The target was a TfoX/Sxy family protein from Pseudomonadota.

Target sequence: MANSLAGEVAYTLRGLGDVEVRRFFAGSSLRLGGVQFAFVMKGVLYLRVNDLTRGKFEDAGCKPFSYAGGDRKMTVASYYEAPADVMEDPSMLRRWVRDAHRAAIQAKSAGRRGWQRRAKRT

Starting nanobody, numbered sequentially along the chain: QVQLQESGGGLVQAGGSLRLSCAASGNILSVKPMGWYRQAPGKERELVASITSDGVTNYADSVKGRFTISRDNAKNTVYLQMNSLKPEDTAVYYCAAATRGLTARAARKPRLWQYWGQGTQVTVSS

Here is the predicted structure of the unmutated complex.
Amino acid sequence: MANSLAGEVAYTLRGLGDVEVRRFFAGSSLRLGGVQFAFVMKGVLYLRVNDLTRGKFEDAGCKPFSYAGGDRKMTVASYYEAPADVMEDPSMLRRWVRDAHRAAIQAKSAGRRGWQRRAKRT
Amino acid sequence: QVQLQESGGGLVQAGGSLRLSCAASGNILSVKPMGWYRQAPGKERELVASITSDGVTNYADSVKGRFTISRDNAKNTVYLQMNSLKPEDTAVYYCAAATRGLTARAARKPRLWQYWGQGTQVTVSS
């Protein structure tokens, strides 16, 4: 059986559009409109955050994704575990996913604007 | 598994103070928020206070300004300092721990807490 948490989340979110589940290292990524907004790793859903949304995750005691990189702990500050009540309430999950998708789109757009500003000045 | 052991309950006169302690043992790296619930006879169990591993606190309105939750991560222990105690605070106090982050609203839902102590009696006399 494939990763059932990612599939369950994608099904709950089907009203937002076509949510794709793809392999992502040892877990699954979730994409909407080709933009990754989340992933599942070791049975935990992680959502994309930005500076506007990180606080609500931290207030819930949620942690960013981390892994061992050699002899150091590597932290991925752009993805935080979803709180337990978000996972139980489809309306909350949908709202938190909309924020995550917006954060992911914003990060992609900021990268393009940075390149455009440098090129324009040259 | 995580085991939680409360201590510090007892009998106290109104206006007095007590400090409850809850020591966690076992798979303590899986523990995230910890908190205190209480249950008076004939009443539902209610959240008193919660605290995340980073020190973010949440209090029931009935105890704000009187009770203080704190956490010593090195000792895997959470404390509840209870000042200005009232007869209405009489209850069995339970320590609880969860393995996931909880919003303030979720912390009020007993079913989202995975581990519970056996409880300690607090009795506040007039």
């Amino acid at each position: 059986m494939a990763n059932s948490l990612a599939g369950e989340v994608a099904y709950t979110l089907r009203g937002l559009g076509d949510v794709e589940v793809r392999r992502f290292f040892a877990g699954s990524s979730l994409r909407l409109g080709g933009v990754q907004f989340a992933f599942v790793m070791k049975g935990v859903l992680y959502l994309r955050v930005n500076d506007l949304t990180r606080g609500k995750f931290e207030d819930a005691g949620c942690k960013p994704f981390s892994y061992a990189g050699g002899d150091r702990k590597m932290t991925v500050a752009s993805y935080y575990e979803a709180p337990a009540d978000v996972m139980e309430d489809p309306s909350m999950l949908r709202r938190w996913v909309r924020d995550a998708h917006r954060a992911a789109i914003q990060a992609k757009s900021a990268g393009r604007r940075g390149w455009q500003r440098r090129a324009k000045r040259t | 598994q995580v085991q939680l052991q409360e201590s510090g309950g007892g009998l106290v006169q109104a206006g007095g103070s007590l400090r409850l302690s809850c020591a966690a043992s076992g798979n303590i790296l899986s523990v995230k928020p910890m908190g205190w619930y209480r249950q008076a006879p004939g009443k539902e169990r209610e959240l008193v206070a919660s605290i995340t591993s980073d020190g973010v606190t949440n209090y029931a309105d009935s105890v704000k300004g009187r009770f203080t939750i704190s956490r010593d991560n090195a000792k895997n222990t959470v404390y509840l300092q209870m000042n200005s105690l009232k007869p209405e605070d009489t209850a069995v106090y339970y320590c609880a721990a969860a393995t996931r982050g909880l919003t303030a609203r979720a912390a009020r839902k007993p079913r989202l807490w995975q581990y519970w102590g056996q409880g300690t009696q607090v009795t506040v006399s007039s």

All structures, and every gain, loss or unchanged result described here, were computed rather than measured.

The first mutant, V56S, replaced a CDR2 valine that rested against target D59. It was predicted to bind far more weakly than the parent sequence, at this stage the starting nanobody. No reliable pose emerged. Serine is smaller and more polar than valine, so the loss of nonpolar packing may have been responsible.

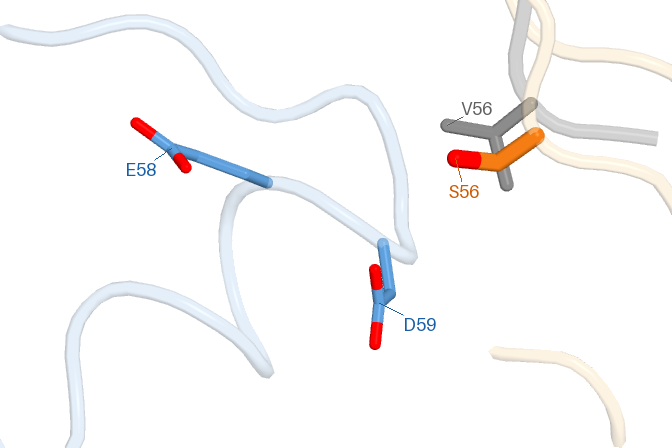
V56S beside target E58 and D59, with the old side chain in gray, the new one in orange and target residues in blue. Each close-up shows one of several predicted models, with close polar atoms joined by dashes; the text counts only contacts that most of the models share.

G101P altered a CDR3 glycine whose backbone hydrogen-bonded to that of target A84. After this mutation, the binder was expected to bind much as before. Proline kept the bond and packed against target G61, C62, E81 and P83. However, binder K32 lost its salt bridge, and binder S53 and L102 lost their hydrogen bonds, which probably offset the added packing. Glycine was retained.

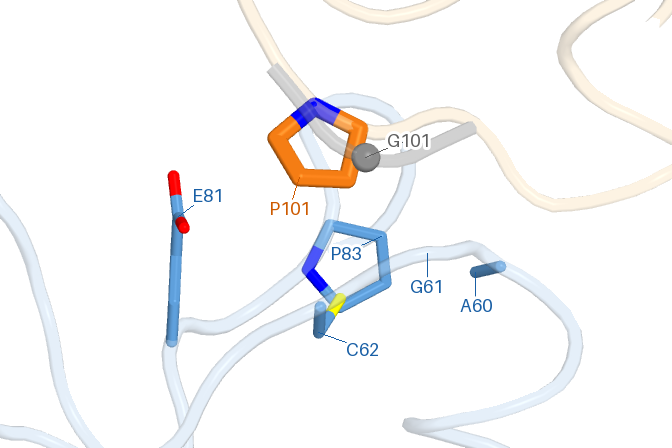
G101P with target A60, G61, C62, E81 and P83.

In CDR3, R100 hydrogen-bonded to the backbone of target A82 and lay against A84. In simulations of the complex, the R100V mutant was predicted to bind much less favorably than the parent sequence. Its placement was uncertain. A short, branched valine presumably could match neither the reach nor the polar tip of arginine.

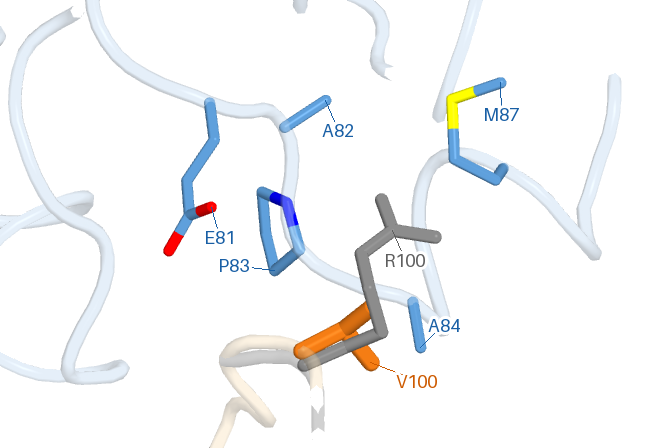
R100V near target E81, A82, P83, A84 and M87.

K32R exchanged the CDR1 lysine that formed a salt bridge with target E81. It yielded a binder predicted to grip the target more firmly, and this became the parent sequence. Arginine preserved the salt bridge and also packed against target K63, although binder R100 lost its bond to A82. The broad guanidinium group apparently added contact surface while keeping the charge that suited E81.

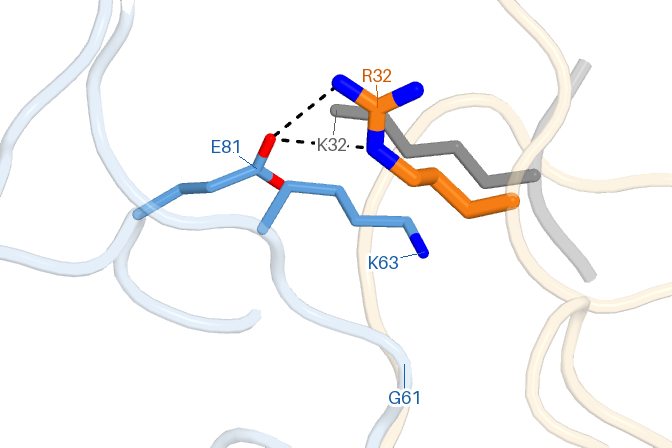
K32R with target G61, K63 and E81.

R32S then substituted serine for this arginine, which touched both K63 and E81 of the target. The mutation weakened the predicted affinity and was dropped. Serine hydrogen-bonded to the backbone of target G61, while binder R100 took over the salt bridge to E81 and regained its bond to A82. This rearrangement seemed not to make up for the long, positive side chain at position 32.

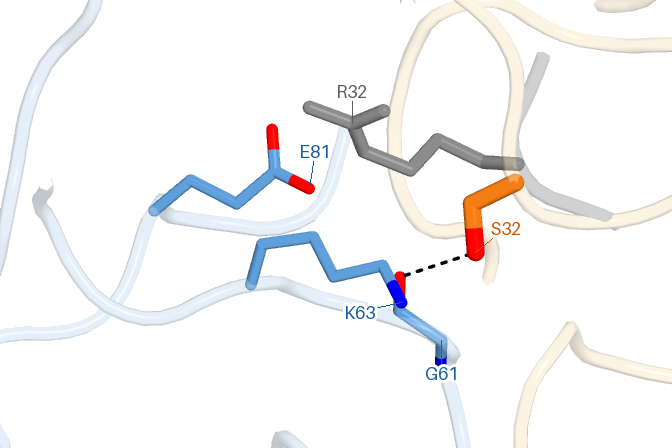
R32S with target G61, K63 and E81.

T52L changed a CDR2 threonine that sat against the target's loop residue G61. Next to the parent sequence, the mutant was predicted to bind far worse. Leucine touched target D59, A60 and G61, but binder D54 lost its salt bridge to K63 and binder V56 no longer packed on D59. The larger side chain probably pushed its CDR2 neighbors out of position.

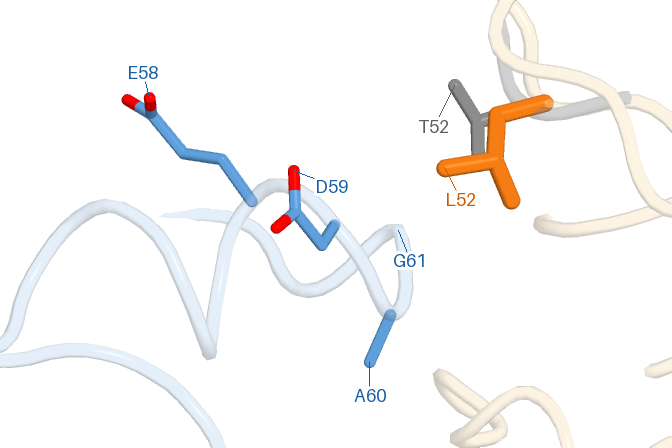
T52L with target E58, D59, A60 and G61.

R100Y returned to the CDR3 arginine, which in this parent sequence only packed against target A84. The mutant was expected to show weaker binding and was not kept. Tyrosine also packed against A84, so the contacts did not explain the decline. Losing a flexible, positive side chain near an acidic part of the target may have contributed.

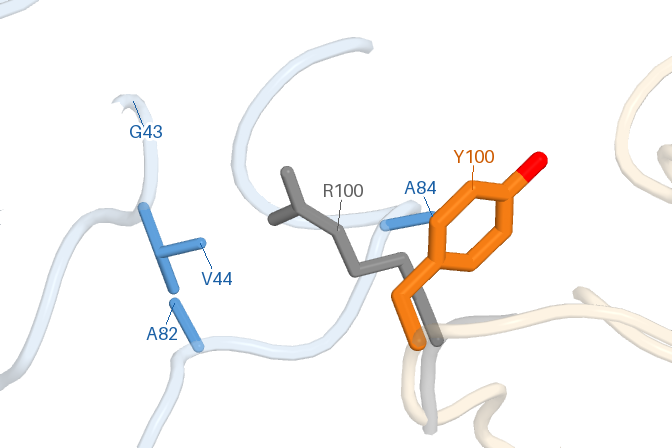
R100Y with target G43, V44, A82 and A84.

L112T replaced a CDR3 leucine that only grazed target E88. After the mutation, the modelled binder held on far more loosely. Threonine made no consistent contact with the target, and the neighboring binder R111 lost its salt bridge to E88. This suggested that leucine helped to shape this stretch of CDR3.

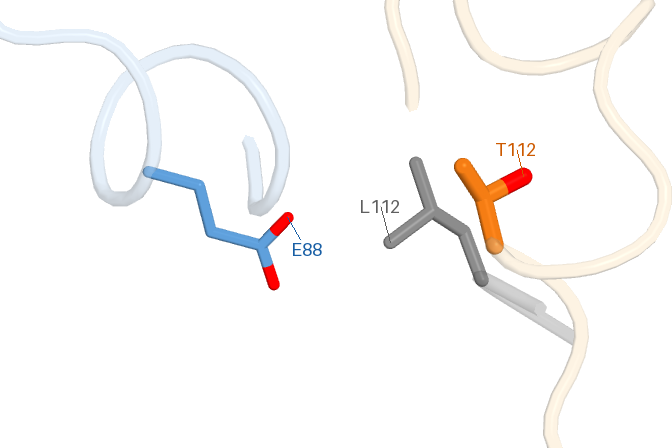
L112T beside target E88.

T103, also in CDR3, packed against target P83 and D85 and hydrogen-bonded to D85. In the computed complex, the T103D mutant bound much less favorably than the parent sequence. It could not be placed with confidence. Repulsion between the new carboxylate and target D85 was a plausible cause.

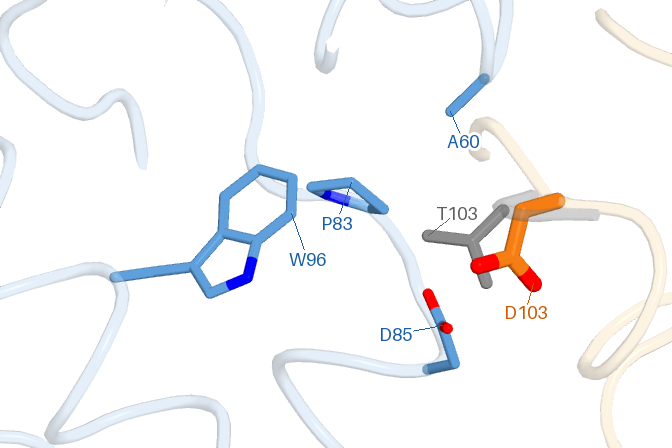
T103D near target A60, P83, D85 and W96.

T103L put leucine in place of the same threonine, the partner of target P83 and D85. It yielded a binder predicted to grip about as firmly as the parent sequence, which stayed unchanged. Leucine kept the packing, reached the target's helical residues M92 and W96, and bonded to D85 through its backbone. Binder R32 also gained packing against E81. The extra nonpolar contact may have balanced the loss of the hydroxyl.

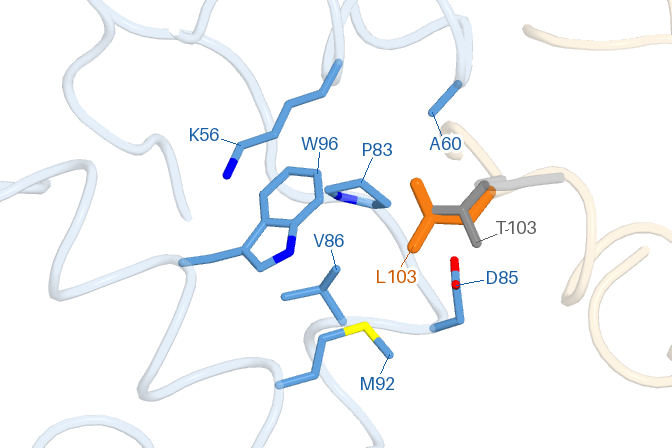
T103L with target A60, P83, D85, M92 and W96.

T103V exchanged that threonine, with its hydrogen bond to target D85, for a nonpolar residue of similar shape. The mutation sharply reduced the predicted affinity. No dependable pose was obtained. Valine offered neither the hydroxyl of threonine nor the reach of leucine, and the position seemed to need one or the other.

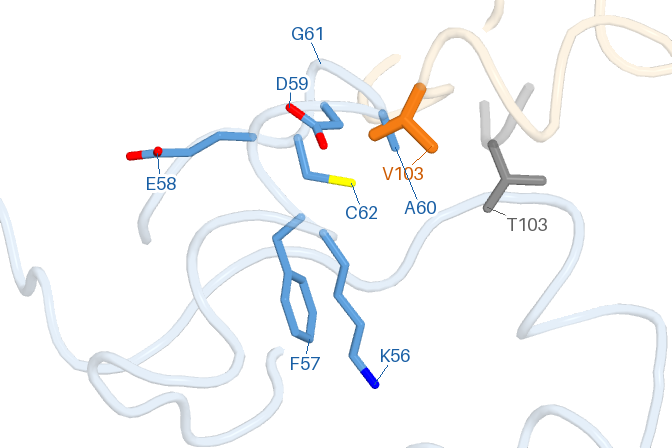
T103V laid onto the earlier design's pose, near target residues K56 to C62.

L112I swapped the leucine at the edge of target E88 for its isomer. Compared with the parent sequence, the mutant was predicted to bind far worse. Isoleucine brushed E88 just as lightly, leaving the result unexplained by contacts. Both isoleucine and threonine branch at the beta carbon, which may have suited the local CDR3 conformation poorly.

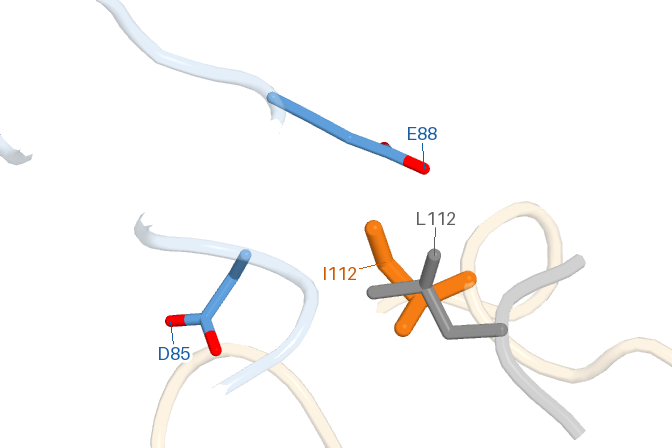
L112I with target D85 and E88.

L102A shortened a CDR3 residue that met target A60 through a hydrogen bond between the two backbones. Much weaker binding was expected for this mutant. Its position on the target was unresolved. Alanine could in principle make the same bond, so the leucine side chain may have been needed to hold the loop in place.

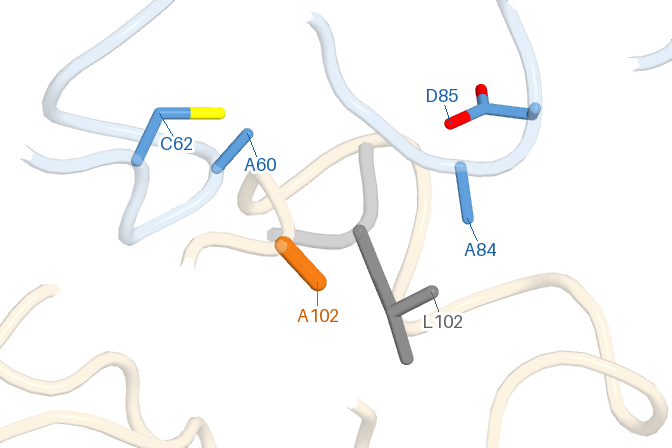
L102A laid onto the earlier design's pose, near target A60, C62, A84 and D85.

R32Y introduced an aromatic ring where the CDR1 arginine packed against target K63 and paired with E81. After this mutation, the binder was predicted to bind far more loosely. Tyrosine formed no lasting contact with the target. Together with the serine mutant, this indicated that the position depended on a positive charge within reach of E81, for which bulk was no substitute.

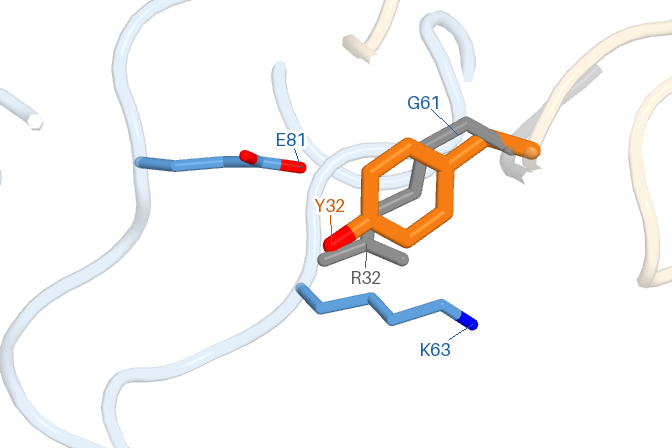
R32Y with target G61, K63 and E81.

P33I altered the adjacent CDR1 proline, which had no persistent contact with the target. In simulations, the mutant was predicted to bind more favorably, and it became the parent sequence, now carrying K32R and P33I. Isoleucine made no stable target contact either, but binder T103 gained packing against target W96. The benefit was probably indirect, perhaps through a shift in how the binding loops were supported.

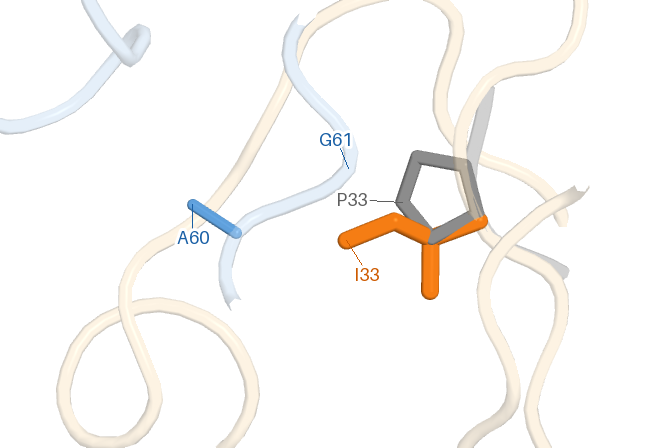
P33I near target A60 and G61.

R100K was made in this new parent sequence, where the arginine again bonded to the backbone of target A82 and packed against A84. It yielded a binder with essentially the same predicted grip, and arginine was retained. Lysine kept only the A84 contact. The bond to A82 thus appeared dispensable as long as the side chain remained long and positive.

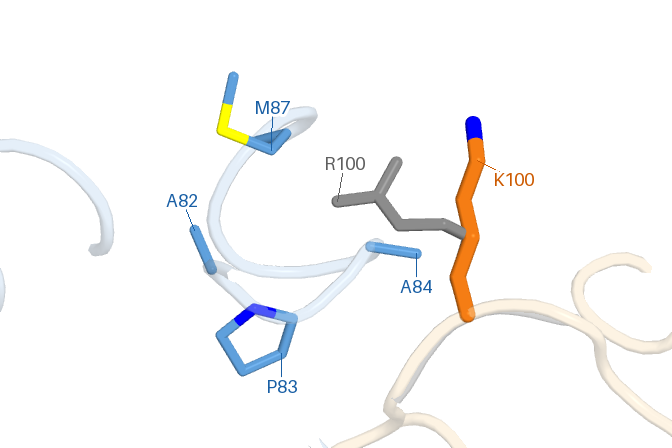
R100K with target A82, P83, A84 and M87.

R100W placed tryptophan at the same site, opposite target A82 and A84. The mutation lowered the predicted affinity and was discarded. Tryptophan packed against A84 without bonding to A82. Because lysine had lost that bond at no evident cost, the missing charge or the rigid ring was the likelier cause, in line with the tyrosine mutant.

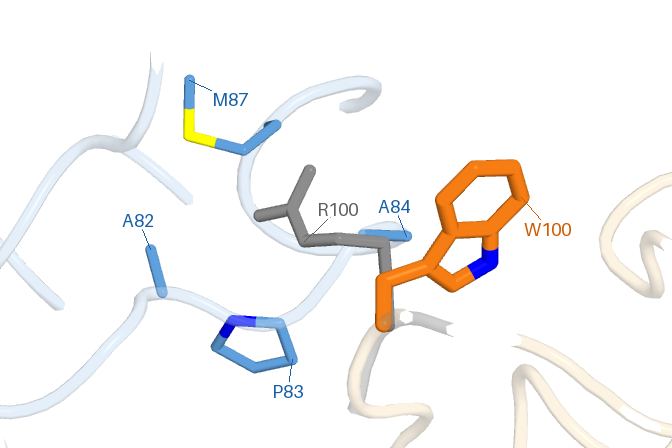
R100W with target A82, P83, A84 and M87.

A106G removed the methyl group of a CDR3 alanine that packed against target D85. Next to the parent sequence, the mutant was predicted to bind better, and it was adopted. The glycine backbone hydrogen-bonded to D85, and binder L112 now packed against that residue too. Glycine's small size and flexibility probably let the loop settle more closely around the aspartate.

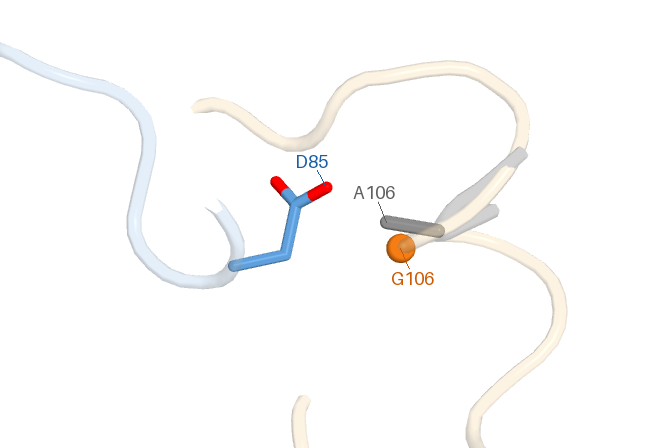
A106G beside target D85.

The best design overall carried K32R, P33I and A106G. It had a confidently modelled interface and was predicted to bind far better than the starting nanobody.

Final sequence: QVQLQESGGGLVQAGGSLRLSCAASGNILSVRIMGWYRQAPGKERELVASITSDGVTNYADSVKGRFTISRDNAKNTVYLQMNSLKPEDTAVYYCAAATRGLTARGARKPRLWQYWGQGTQVTVSS

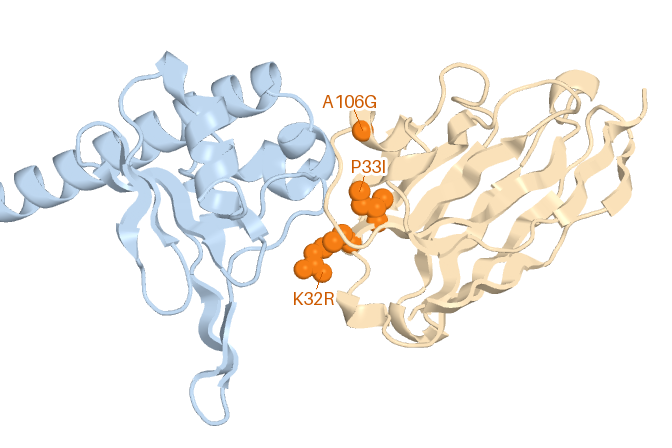
The whole final complex, with the target in pale blue, the binder in pale orange and the side chains that differ from the start as orange spheres.

The predictions favored a binder that complemented the target's charges and fitted closely against its exposed backbone. In CDR1, arginine was preferred at position 32, where it paired with target E81 and packed against G61 and K63. Isoleucine was favored over proline at position 33, apparently for indirect reasons. In CDR2, the compact T52 and nonpolar V56 covered target G61 and D59, while S53 and the acidic D54 engaged target K63.

In CDR3, the predictions favored a long, positive side chain, arginine or lysine, at position 100. The backbones of binder G101 and L102 bonded to target A84 and A60. Position 103 accepted either a threonine that bonded to target D85 or a leucine that reached M92 and W96. Glycine at 106 offered its backbone to D85, and binder R111 paired with target E88.

The substitutions to avoid, by these predictions, were uncharged residues at binder positions 32 and 100, leucine at 52, serine at 56, and aspartate or valine at 103. The leucines at 102 and 112 were best left intact, even though their side chains showed little direct contact with the target. Added contacts were not favored in themselves, since those that came at the expense of an existing salt bridge brought no predicted gain.